How can a small protein grip a surface that is both greasy and acidic? This site, on a TonB-dependent receptor from Gilvibacter, presents nonpolar side chains and threonines on its strands and loops, with aspartates and glutamates scattered around them. A binder must cover the nonpolar patches without burying polar groups that have no partner. All the structures and binding outcomes here come from computation, and none has been measured.

The target sequence is: MLSLFANPVFAQARTVSGVVSSTDGPLEGATVILKGSLDYVITDEDGKFEFPRELNKDDVLLITALGLEDAEVVIEADTNFISPILADDPVVIIAALRTEPSKKSQQPEQQ

The starting binder, a helical minibinder of 70 residues, is: DDDRRRRERRRFLIEFQRMFLNLAKNARSPREILNAFLEILKRIYEEVDDEDFYRRMVRFFYRLILRILQ

Co-folded model of the target and the binder:
């Protein structure tokens, strides 16, 4: 009788989850897109996601968020969880400095 | 006030992302993806009155379509 469960087979589809962050921590509203099919998911309030379909080795996730540089994550055979950190988009930062005073970079401690 | 505005803008962006990506996912040609992009830009222009937020949303969707069409 052959085993009803086999060891994981190489290149088998896997459920992938993760947390998308900026340099300021977990990032709500980031978009995780499977290149090609454009299946997608948007991160929750804690920056967490579960991709809505299984992914194969060498699939590429495109990760985007407002005001941040996008990133690509290539899925490996053993990838189950990813924690990408997106860097600030320098073009957006330059435009913000031109249009508004930079007050928000200093947060006083609560008194 | 700042917190409320930030949450409203985040929710607004999430809604626009969903609208665009659902259209793009079902598109049968690159032209249909471009049409979805133009529709999103039109809605952003009509509904966003803050210039900084408008520019950030336009740049976001512009970068997104470039990555999708690659």
């Amino acid at each position: 009788m052959l085993s009803l469960f086999a060891n994981p087979v190489f290149a088998q589809a896997r459920t992938v989850s993760g947390v998308v962050s900026s340099t300021d921590g977990p990032l709500e509203g980031a978009t995780v897109i499977l290149k090609g099919s454009l299946d997608y998911v948007i991160t929750d309030e804690d920056g967490k996601f579960e991709f809505p379909r299984e992914l194969n080795k060498d699939d590429v996730l495109l990760i985007t968020a407002l005001g941040l540089e996008d990133a690509e994550v290539v899925i490996e055979a053993d990838t189950n969880f990813i924690s990408p950190i997106l860097a600030d988009d320098p073009v957006v930062i330059i435009a913000a400095l031109r249009t508004e005073p930079s007050k928000k970079s200093q947060q006083p401690e609560q008194q | 006030d700042d917190d409320r505005r930030r949450r409203e803008r985040r929710r607004f962006l999430i809604e626009f992302q969903r609208m665009f990506l659902n259209l793009a996912k079902n598109a049968r040609s690159p032209r249909e993806i471009l049409n979805a992009f133009l529709e999103i830009l039109k809605r952003i222009y009509e509904e966003v009155d803050d210039e900084d937020f408008y520019r950030r949303m336009v740049r976001f969707f512009y970068r997104l379509i470039l990555r999708i069409l690659q």

Its first and third helices face the target. Each step mutates the binder and compares the result with the working design, the best one so far.

How do Lys25→Trp and Arg63→Asn change predicted binding? Lys25 lies against the target's Leu38 and forms a salt bridge with its Asp39, while Arg63 pairs with its Asp70. The mutations erode it severely, and no reliable complex emerges. Each removes a positive charge facing an acid, but their effects cannot be separated.

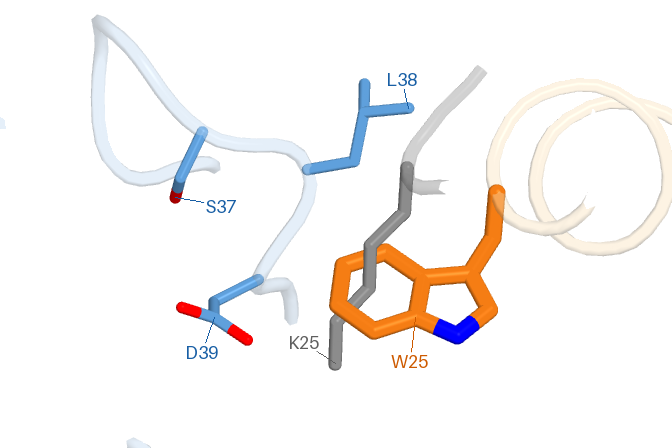
Lys25→Trp beside the target's Ser37, Leu38 and Asp39, with the old side chain gray, the new one orange and target residues blue. Each close-up shows one of several predicted models, with close polar atoms joined by dashes; the text goes by what most predictions agree on, which may be fewer bonds.

Can a variant with Arg10→Lys and Ala24→Leu out-bind the working design? Arg10 forms a salt bridge with the target's Glu28, and Ala24 just grazes its Leu38. No, it is predicted to tie. Lys10 still touches Glu28 without the salt bridge, and Leu24 rests on Leu38. A small loss may offset a small gain, or neither may matter much.

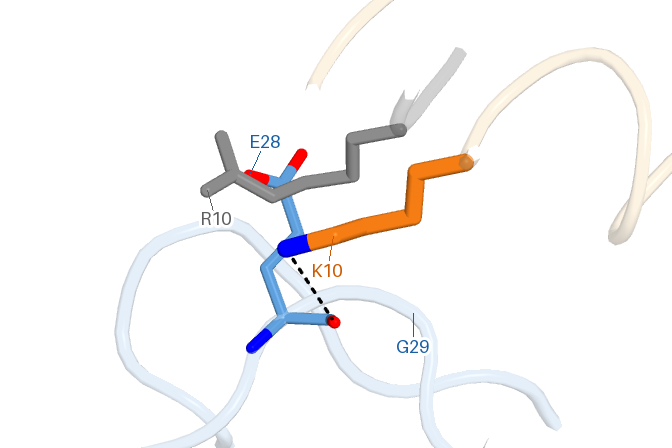
Arg10→Lys near the target's Glu28 and Gly29.

Does the binder hold less well with Lys25→Met and Arg63→His, which replace the partners of the target's Asp39 and Asp70? Yes, far less well in the prediction, with no dependable placement. Methionine resembles lysine in shape but lacks its charge, and histidine is mostly neutral, so lost charge pairing is again a plausible cause.

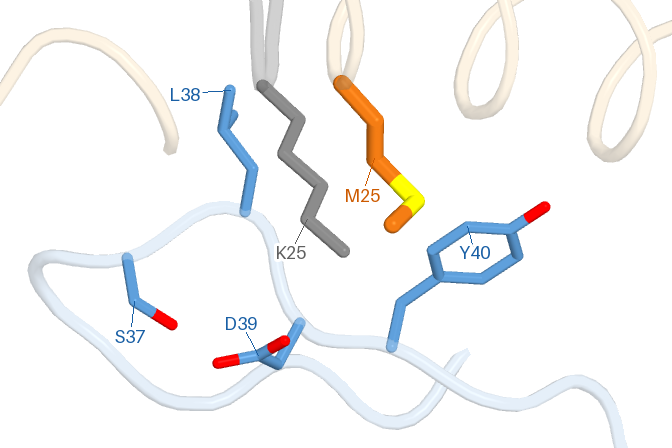
Lys25→Met beside the target's Leu38, Asp39 and Tyr40.

What do Arg56→Asp and Phe60→Gln do to binding? On the third helix, Arg56 leans on the target's Leu66 and Val92, and Phe60 covers its Thr64, Ala65 and Leu66. They sharply weaken predicted binding, leaving the binder without a settled position. Probably the nonpolar patch loses its cover, and adding an acid near an acidic surface may compound that.

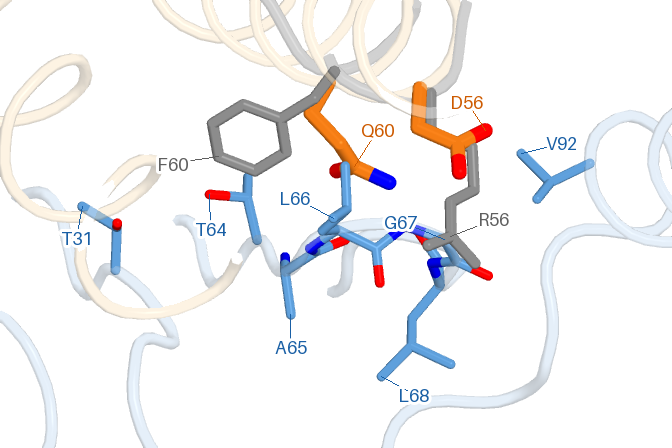
Phe60→Gln and Arg56→Asp, laid onto the earlier design's pose, near the target's Thr64, Ala65, Leu66 and Val92.

Could Ala24→Val with Arg63→Val beat the working design, in which Ala24 brushes the target's Leu38 and Arg63 pairs with its Asp70? No, its predicted binding falls plainly short. Val24 meets Leu38, but Val63 finds no lasting partner, the binder shifts, and its Arg56 leaves the target's Leu66. Valine branches close to the backbone and suits helices poorly, which may contribute, though the contacts do not settle the cause.

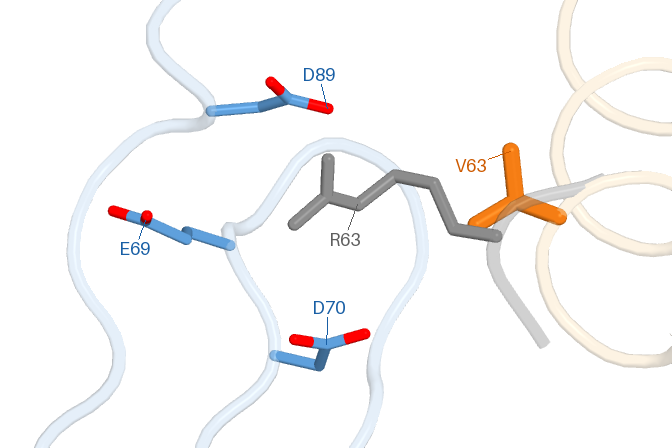
Arg63→Val near the target's Glu69, Asp70 and Asp89.

Is binding weaker with Leu21→Ile and Phe60→Tyr? Leu21 nestles against the target's Ile33 and Tyr40, and Phe60 lies over its Thr64, Ala65 and Leu66. Yes, it is predicted to be much weaker, with no trustworthy complex. Both mutations look mild, one moving a branch and the other adding a hydroxyl, and this step alone cannot say which is responsible.

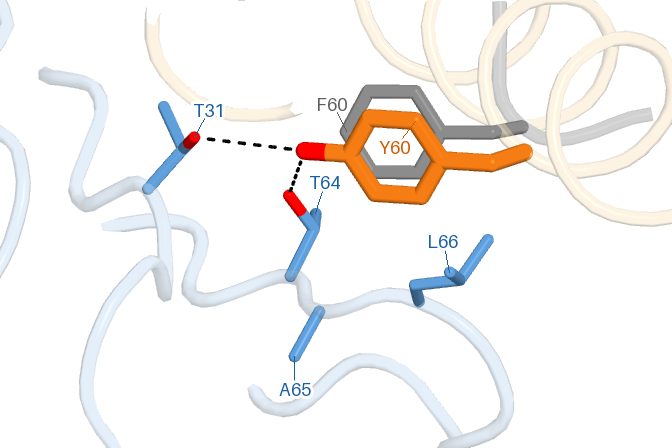
Phe60→Tyr beside the target's Thr31, Thr64, Ala65 and Leu66.

How does binding respond to Lys25→Glu and Asp52→Glu? Lys25 pairs with the target's Asp39, whereas Asp52 only skims its Ala96. Predicted binding drops steeply, and no clear docking position remains. The charge reversal is the likelier cause, since it would set Glu25 against the like charge of Asp39.

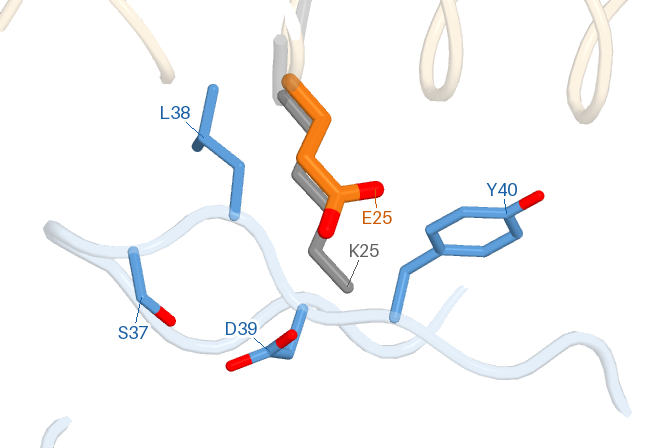
Lys25→Glu, laid onto the earlier design's pose, near the target's Leu38, Asp39 and Tyr40.

Can Leu13→Met and Leu21→Ile improve on the working design? Leu13 touches the target's Leu66, and Leu21 its Ile33 and Tyr40. No, the variant falls far short in the prediction and lacks a reliable fit. Ile21 has now appeared in two poor variants, which suggests, without proving, that a branch so near the backbone fits badly here.

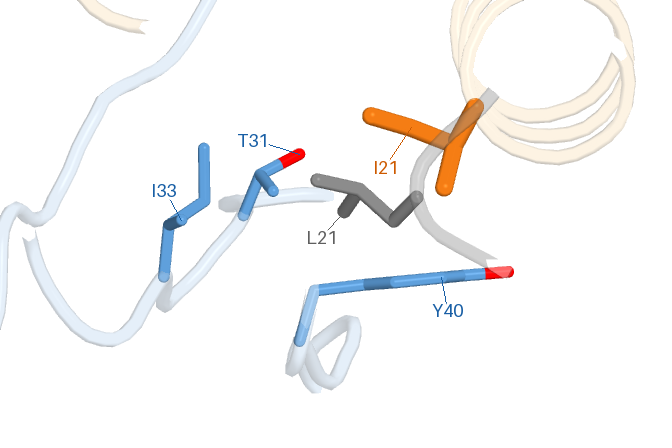
Leu21→Ile beside the target's Thr31, Ile33 and Tyr40.

Do Lys25→Arg and Arg63→Gln, replacing the partners of the target's Asp39 and Asp70, make the binder hold less well? No, it is predicted to bind about as well. Arg25 keeps the Asp39 salt bridge and touches the target's Leu38 and Tyr40. Gln63 has no stable contact, the binder shifts, and its Arg56 comes off the target's Leu66. The charge at binder position 63 thus looks dispensable, which points to position 25 in the earlier losses involving both.

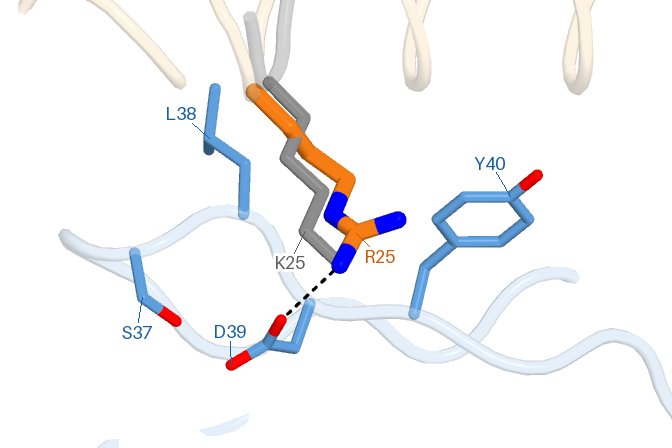
Lys25→Arg beside the target's Leu38, Asp39 and Tyr40.

What happens with Lys25→Asn and Ile68→Met? Both original residues touch the target's Leu38, and Lys25 also pairs with its Asp39. Predicted binding erodes badly, and the binder has no convincing placement. Short, neutral asparagine cannot form that salt bridge, in keeping with the pattern at this position, though Met68 may also play a part.

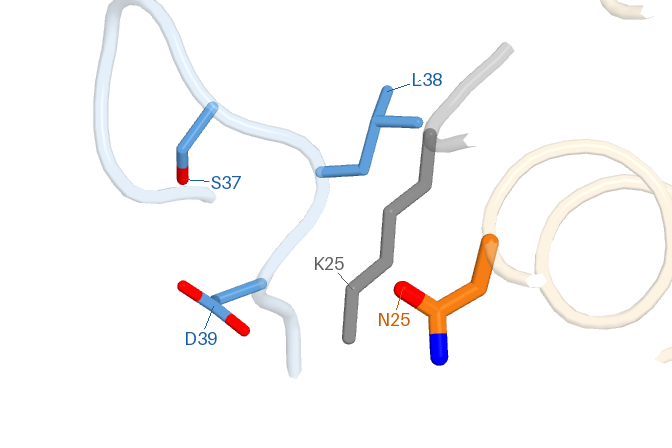
Lys25→Asn near the target's Ser37, Leu38 and Asp39.

Can the variant with Arg18→His and Leu21→Met out-bind the working design? Arg18 rests on the target's Ile42, and Leu21 on its Ile33 and Tyr40. Yes, it is predicted to bind plainly better, and it becomes the working design. His18 keeps the Ile42 contact while also packing against Tyr40 and hydrogen bonding to it. Flexible, unbranched Met21 preserves the leucine's contacts. Elsewhere, the binder's Arg63 trades the target's Asp70 for the backbone of its Leu68. The closer engagement of Tyr40 may explain the gain, although neither mutation is tested alone.

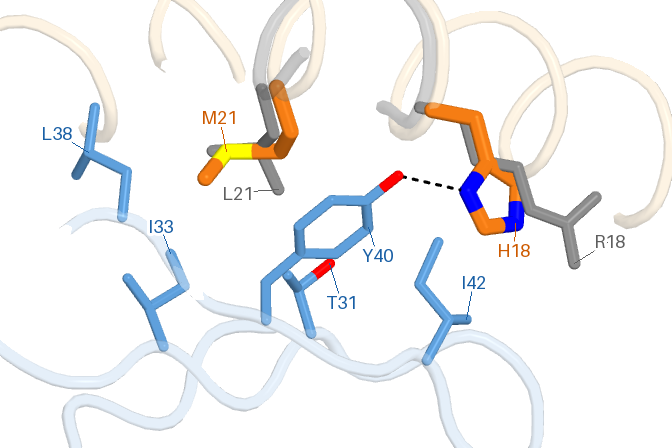
Leu21→Met and Arg18→His beside the target's Ile33, Leu38, Tyr40 and Ile42.

Does binding suffer with Ile14→Met and Gln17→Val? Ile14 sits on the target's Gly29 and Ile42, while Gln17 touches Ile42 and hydrogen bonds to the target's Thr31 and the backbone of Gly29. Yes, greatly, according to the prediction. The binder shifts, Met14 retains only Ile42, and Val17 lies against the target's Tyr40 and Ile42. Valine's side chain cannot hydrogen bond, so a polar anchor that sets the helix's position is probably lost.

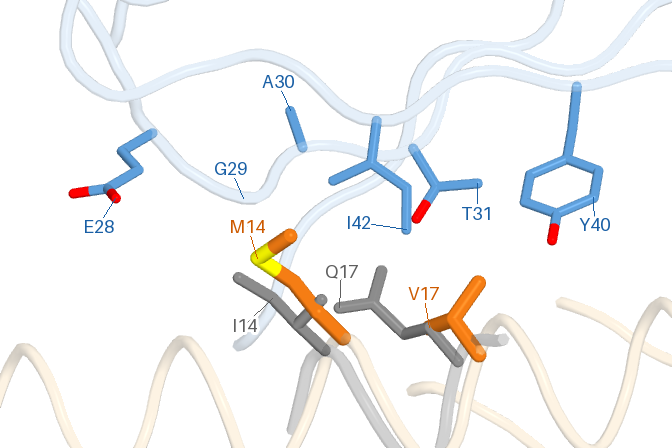
Gln17→Val and Ile14→Met near the target's Gly29, Thr31, Tyr40 and Ile42.

How do Arg56→Phe and Arg67→Lys alter binding? Arg56 touches the target's Leu66. Arg67 lies on its Leu62 and forms salt bridges with its Asp70 and Glu72, close to the like charge of its Lys35. The pair cuts predicted binding heavily. Phe56 contacts the target's Leu66 and Val92, but Lys67 keeps only Leu62, and in the shifted complex the binder's Gln17 and Arg63 lose their hydrogen bonds to the target backbone. Arginine's broad charged tip may span neighboring acids in a way that lysine's cannot.

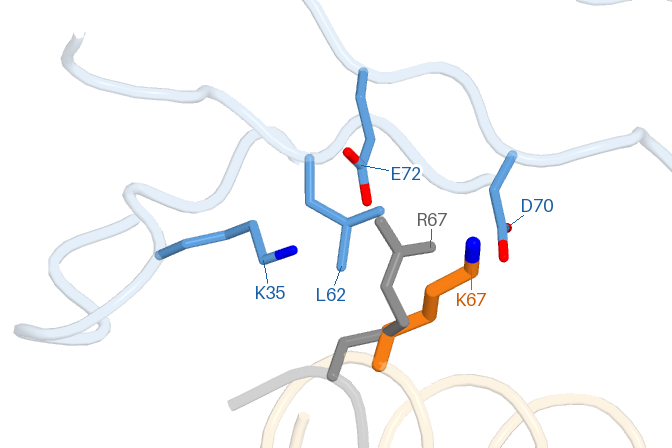
Arg67→Lys among the target's Lys35, Leu62, Asp70 and Glu72.

Can Asp52→Val and Arg63→Gly outdo the working design? Asp52 has no lasting contact, and Arg63 now binds the target's Asp89 and the backbone of its Leu68. No, the prediction is roughly a tie. The binder shifts, and neither new residue holds on to the target. Since even losing the whole side chain is tolerated, Arg63's contacts probably contribute little.

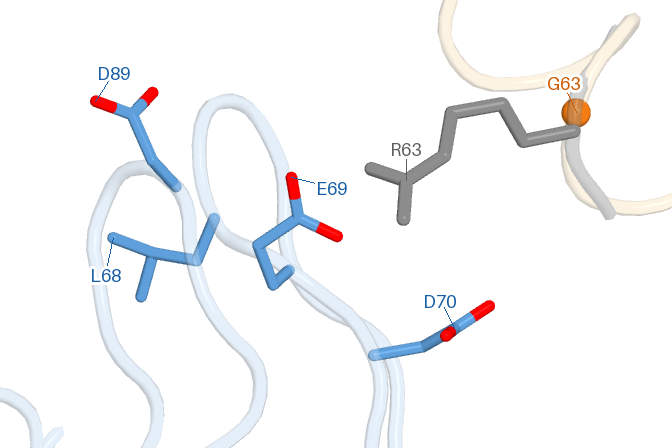
Arg63→Gly near the target's Leu68, Glu69, Asp70 and Asp89.

Does a variant with Asp52→Ile and Arg63→Lys bind less well? The aspartate is again free of the target, and the arginine engages the target's Asp89 and Leu68 backbone. No, it is expected to bind about equally well. Ile52 finds no partner, and Lys63 keeps the Asp89 salt bridge as the binder shifts. Lysine and glycine giving similar results suggests that a visible salt bridge need not add much.

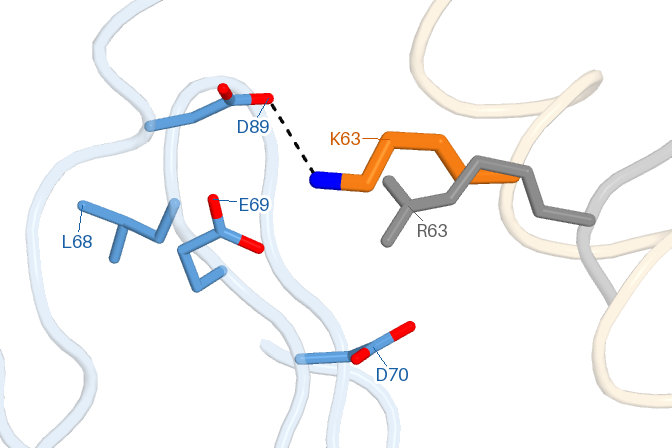
Arg63→Lys near the target's Leu68, Glu69, Asp70 and Asp89.

What is the effect of Arg56→Ala and Phe60→Gln? Both original residues touch the target's Leu66, and Phe60 also covers its Thr64 and Ala65. Predicted binding falls sharply, with no credible complex. No acid is added this time, so lost packing is the likelier explanation, though Gln60 has only been tried alongside the loss of Arg56.

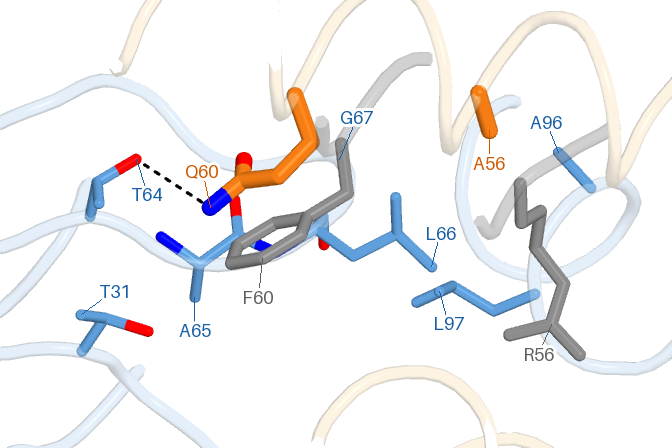
Phe60→Gln and Arg56→Ala near the target's Thr64, Ala65 and Leu66.

Could Gln17→Met with Arg67→His surpass the working design? Gln17 hydrogen bonds to the target's Gly29 and Thr31, and Arg67 pairs with its Asp70 and Glu72. No, its predicted binding falls far short. Met17 merely touches the target's Thr31 and Tyr40, and His67 only its Leu62. The binder shifts, and its Ile14, His18 and Met21 each give up some packing. Nonpolar contact seems a poor substitute for the polar bonds removed.

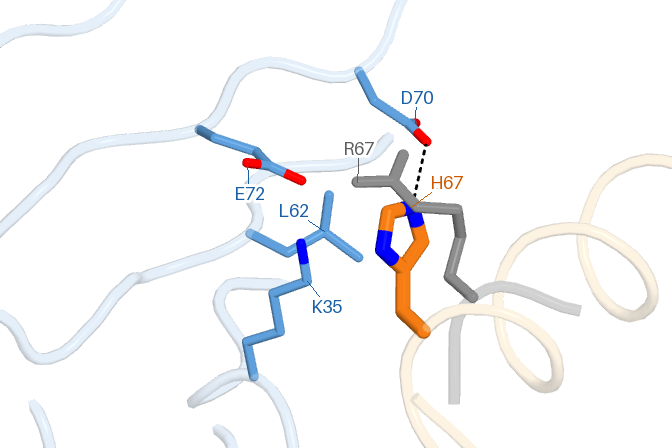
Arg67→His among the target's Lys35, Leu62, Asp70 and Glu72.

Is binding poorer with Gln17→His and Ile68→Ala, which replace the partner of the target's Gly29 and Thr31 and a residue resting on its Leu38? Yes, it is predicted to be far poorer, and the binder finds no firm position. Histidine can hydrogen bond, but its rigid ring may not reproduce glutamine's geometry, and alanine is probably too short to cover Leu38.

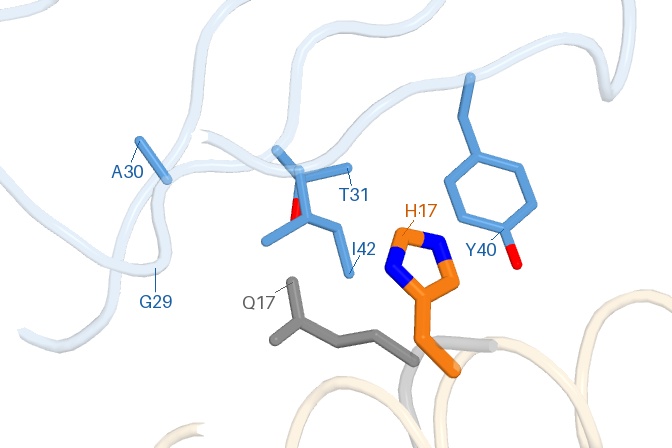
Gln17→His near the target's Gly29, Thr31, Tyr40 and Ile42.

How do Arg31→Ala and Phe60→Tyr change binding? The binder's Arg31, on the second helix, has no regular contact with the target, while Phe60 covers the target's Thr64, Ala65 and Leu66. They plainly boost predicted binding, and both are kept. Ala31 also stays clear of the target. Tyr60 retains the ring's packing and adds hydrogen bonds to the target's Thr31 and Thr64, making it the likelier source of the gain, though it is not isolated. Its earlier poor showing may therefore have come from the accompanying Ile21.

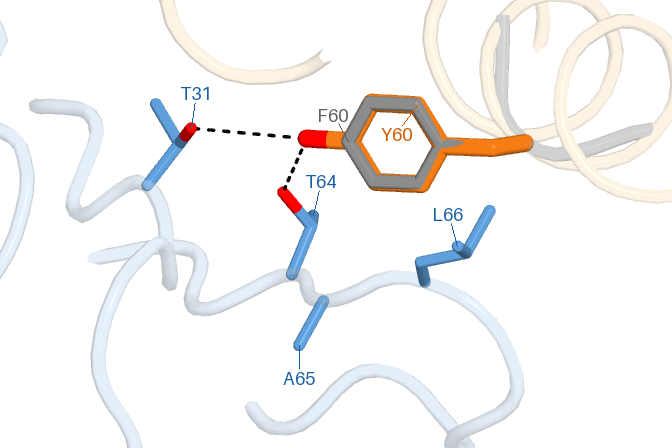
Phe60→Tyr beside the target's Thr31, Thr64, Ala65 and Leu66.

The best design overall carries Arg18→His, Leu21→Met, Arg31→Ala and Phe60→Tyr. It is predicted to bind far better than the start, with a confidently modelled interface.

Its sequence is: DDDRRRRERRRFLIEFQHMFMNLAKNARSPAEILNAFLEILKRIYEEVDDEDFYRRMVRYFYRLILRILQ

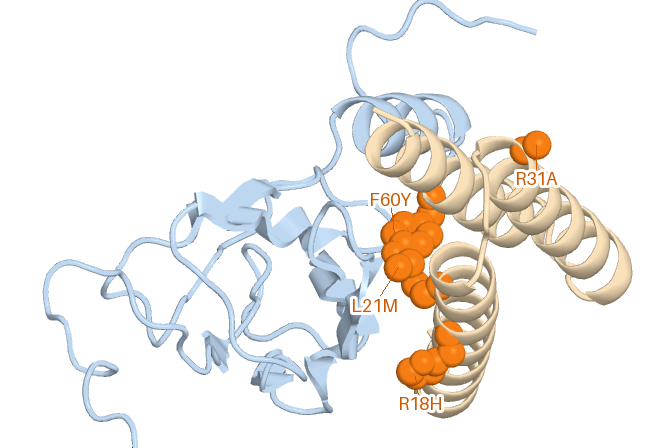
The whole final complex, with the target pale blue, the binder pale orange and the side chains that differ from the start as orange spheres.

What, then, does this target want? Because the mutations come in pairs, each preference is an inference. On the binder's first helix, the predictions favor glutamine at 17 to hydrogen bond with the target's Gly29 backbone and Thr31, histidine at 18 with methionine at 21 around its Tyr40, and lysine or arginine at 25 for its Asp39. On the third helix, they favor an aromatic ring at 60, preferably tyrosine to reach the target's threonines, and arginine at 67 for its Asp70 and Glu72. The binder's Ile14, Arg56 and Ile68 supply packing that seems worth keeping, whereas positions 52 and 63 tolerate varied side chains.

The predictions disfavor a neutral or acidic residue at binder position 25, isoleucine at 21, glutamine at 60, and the replacements tried for Gln17 and Arg67. Above all, they favor side chains that cover the target's nonpolar surface while bringing a polar tip to a matching partner.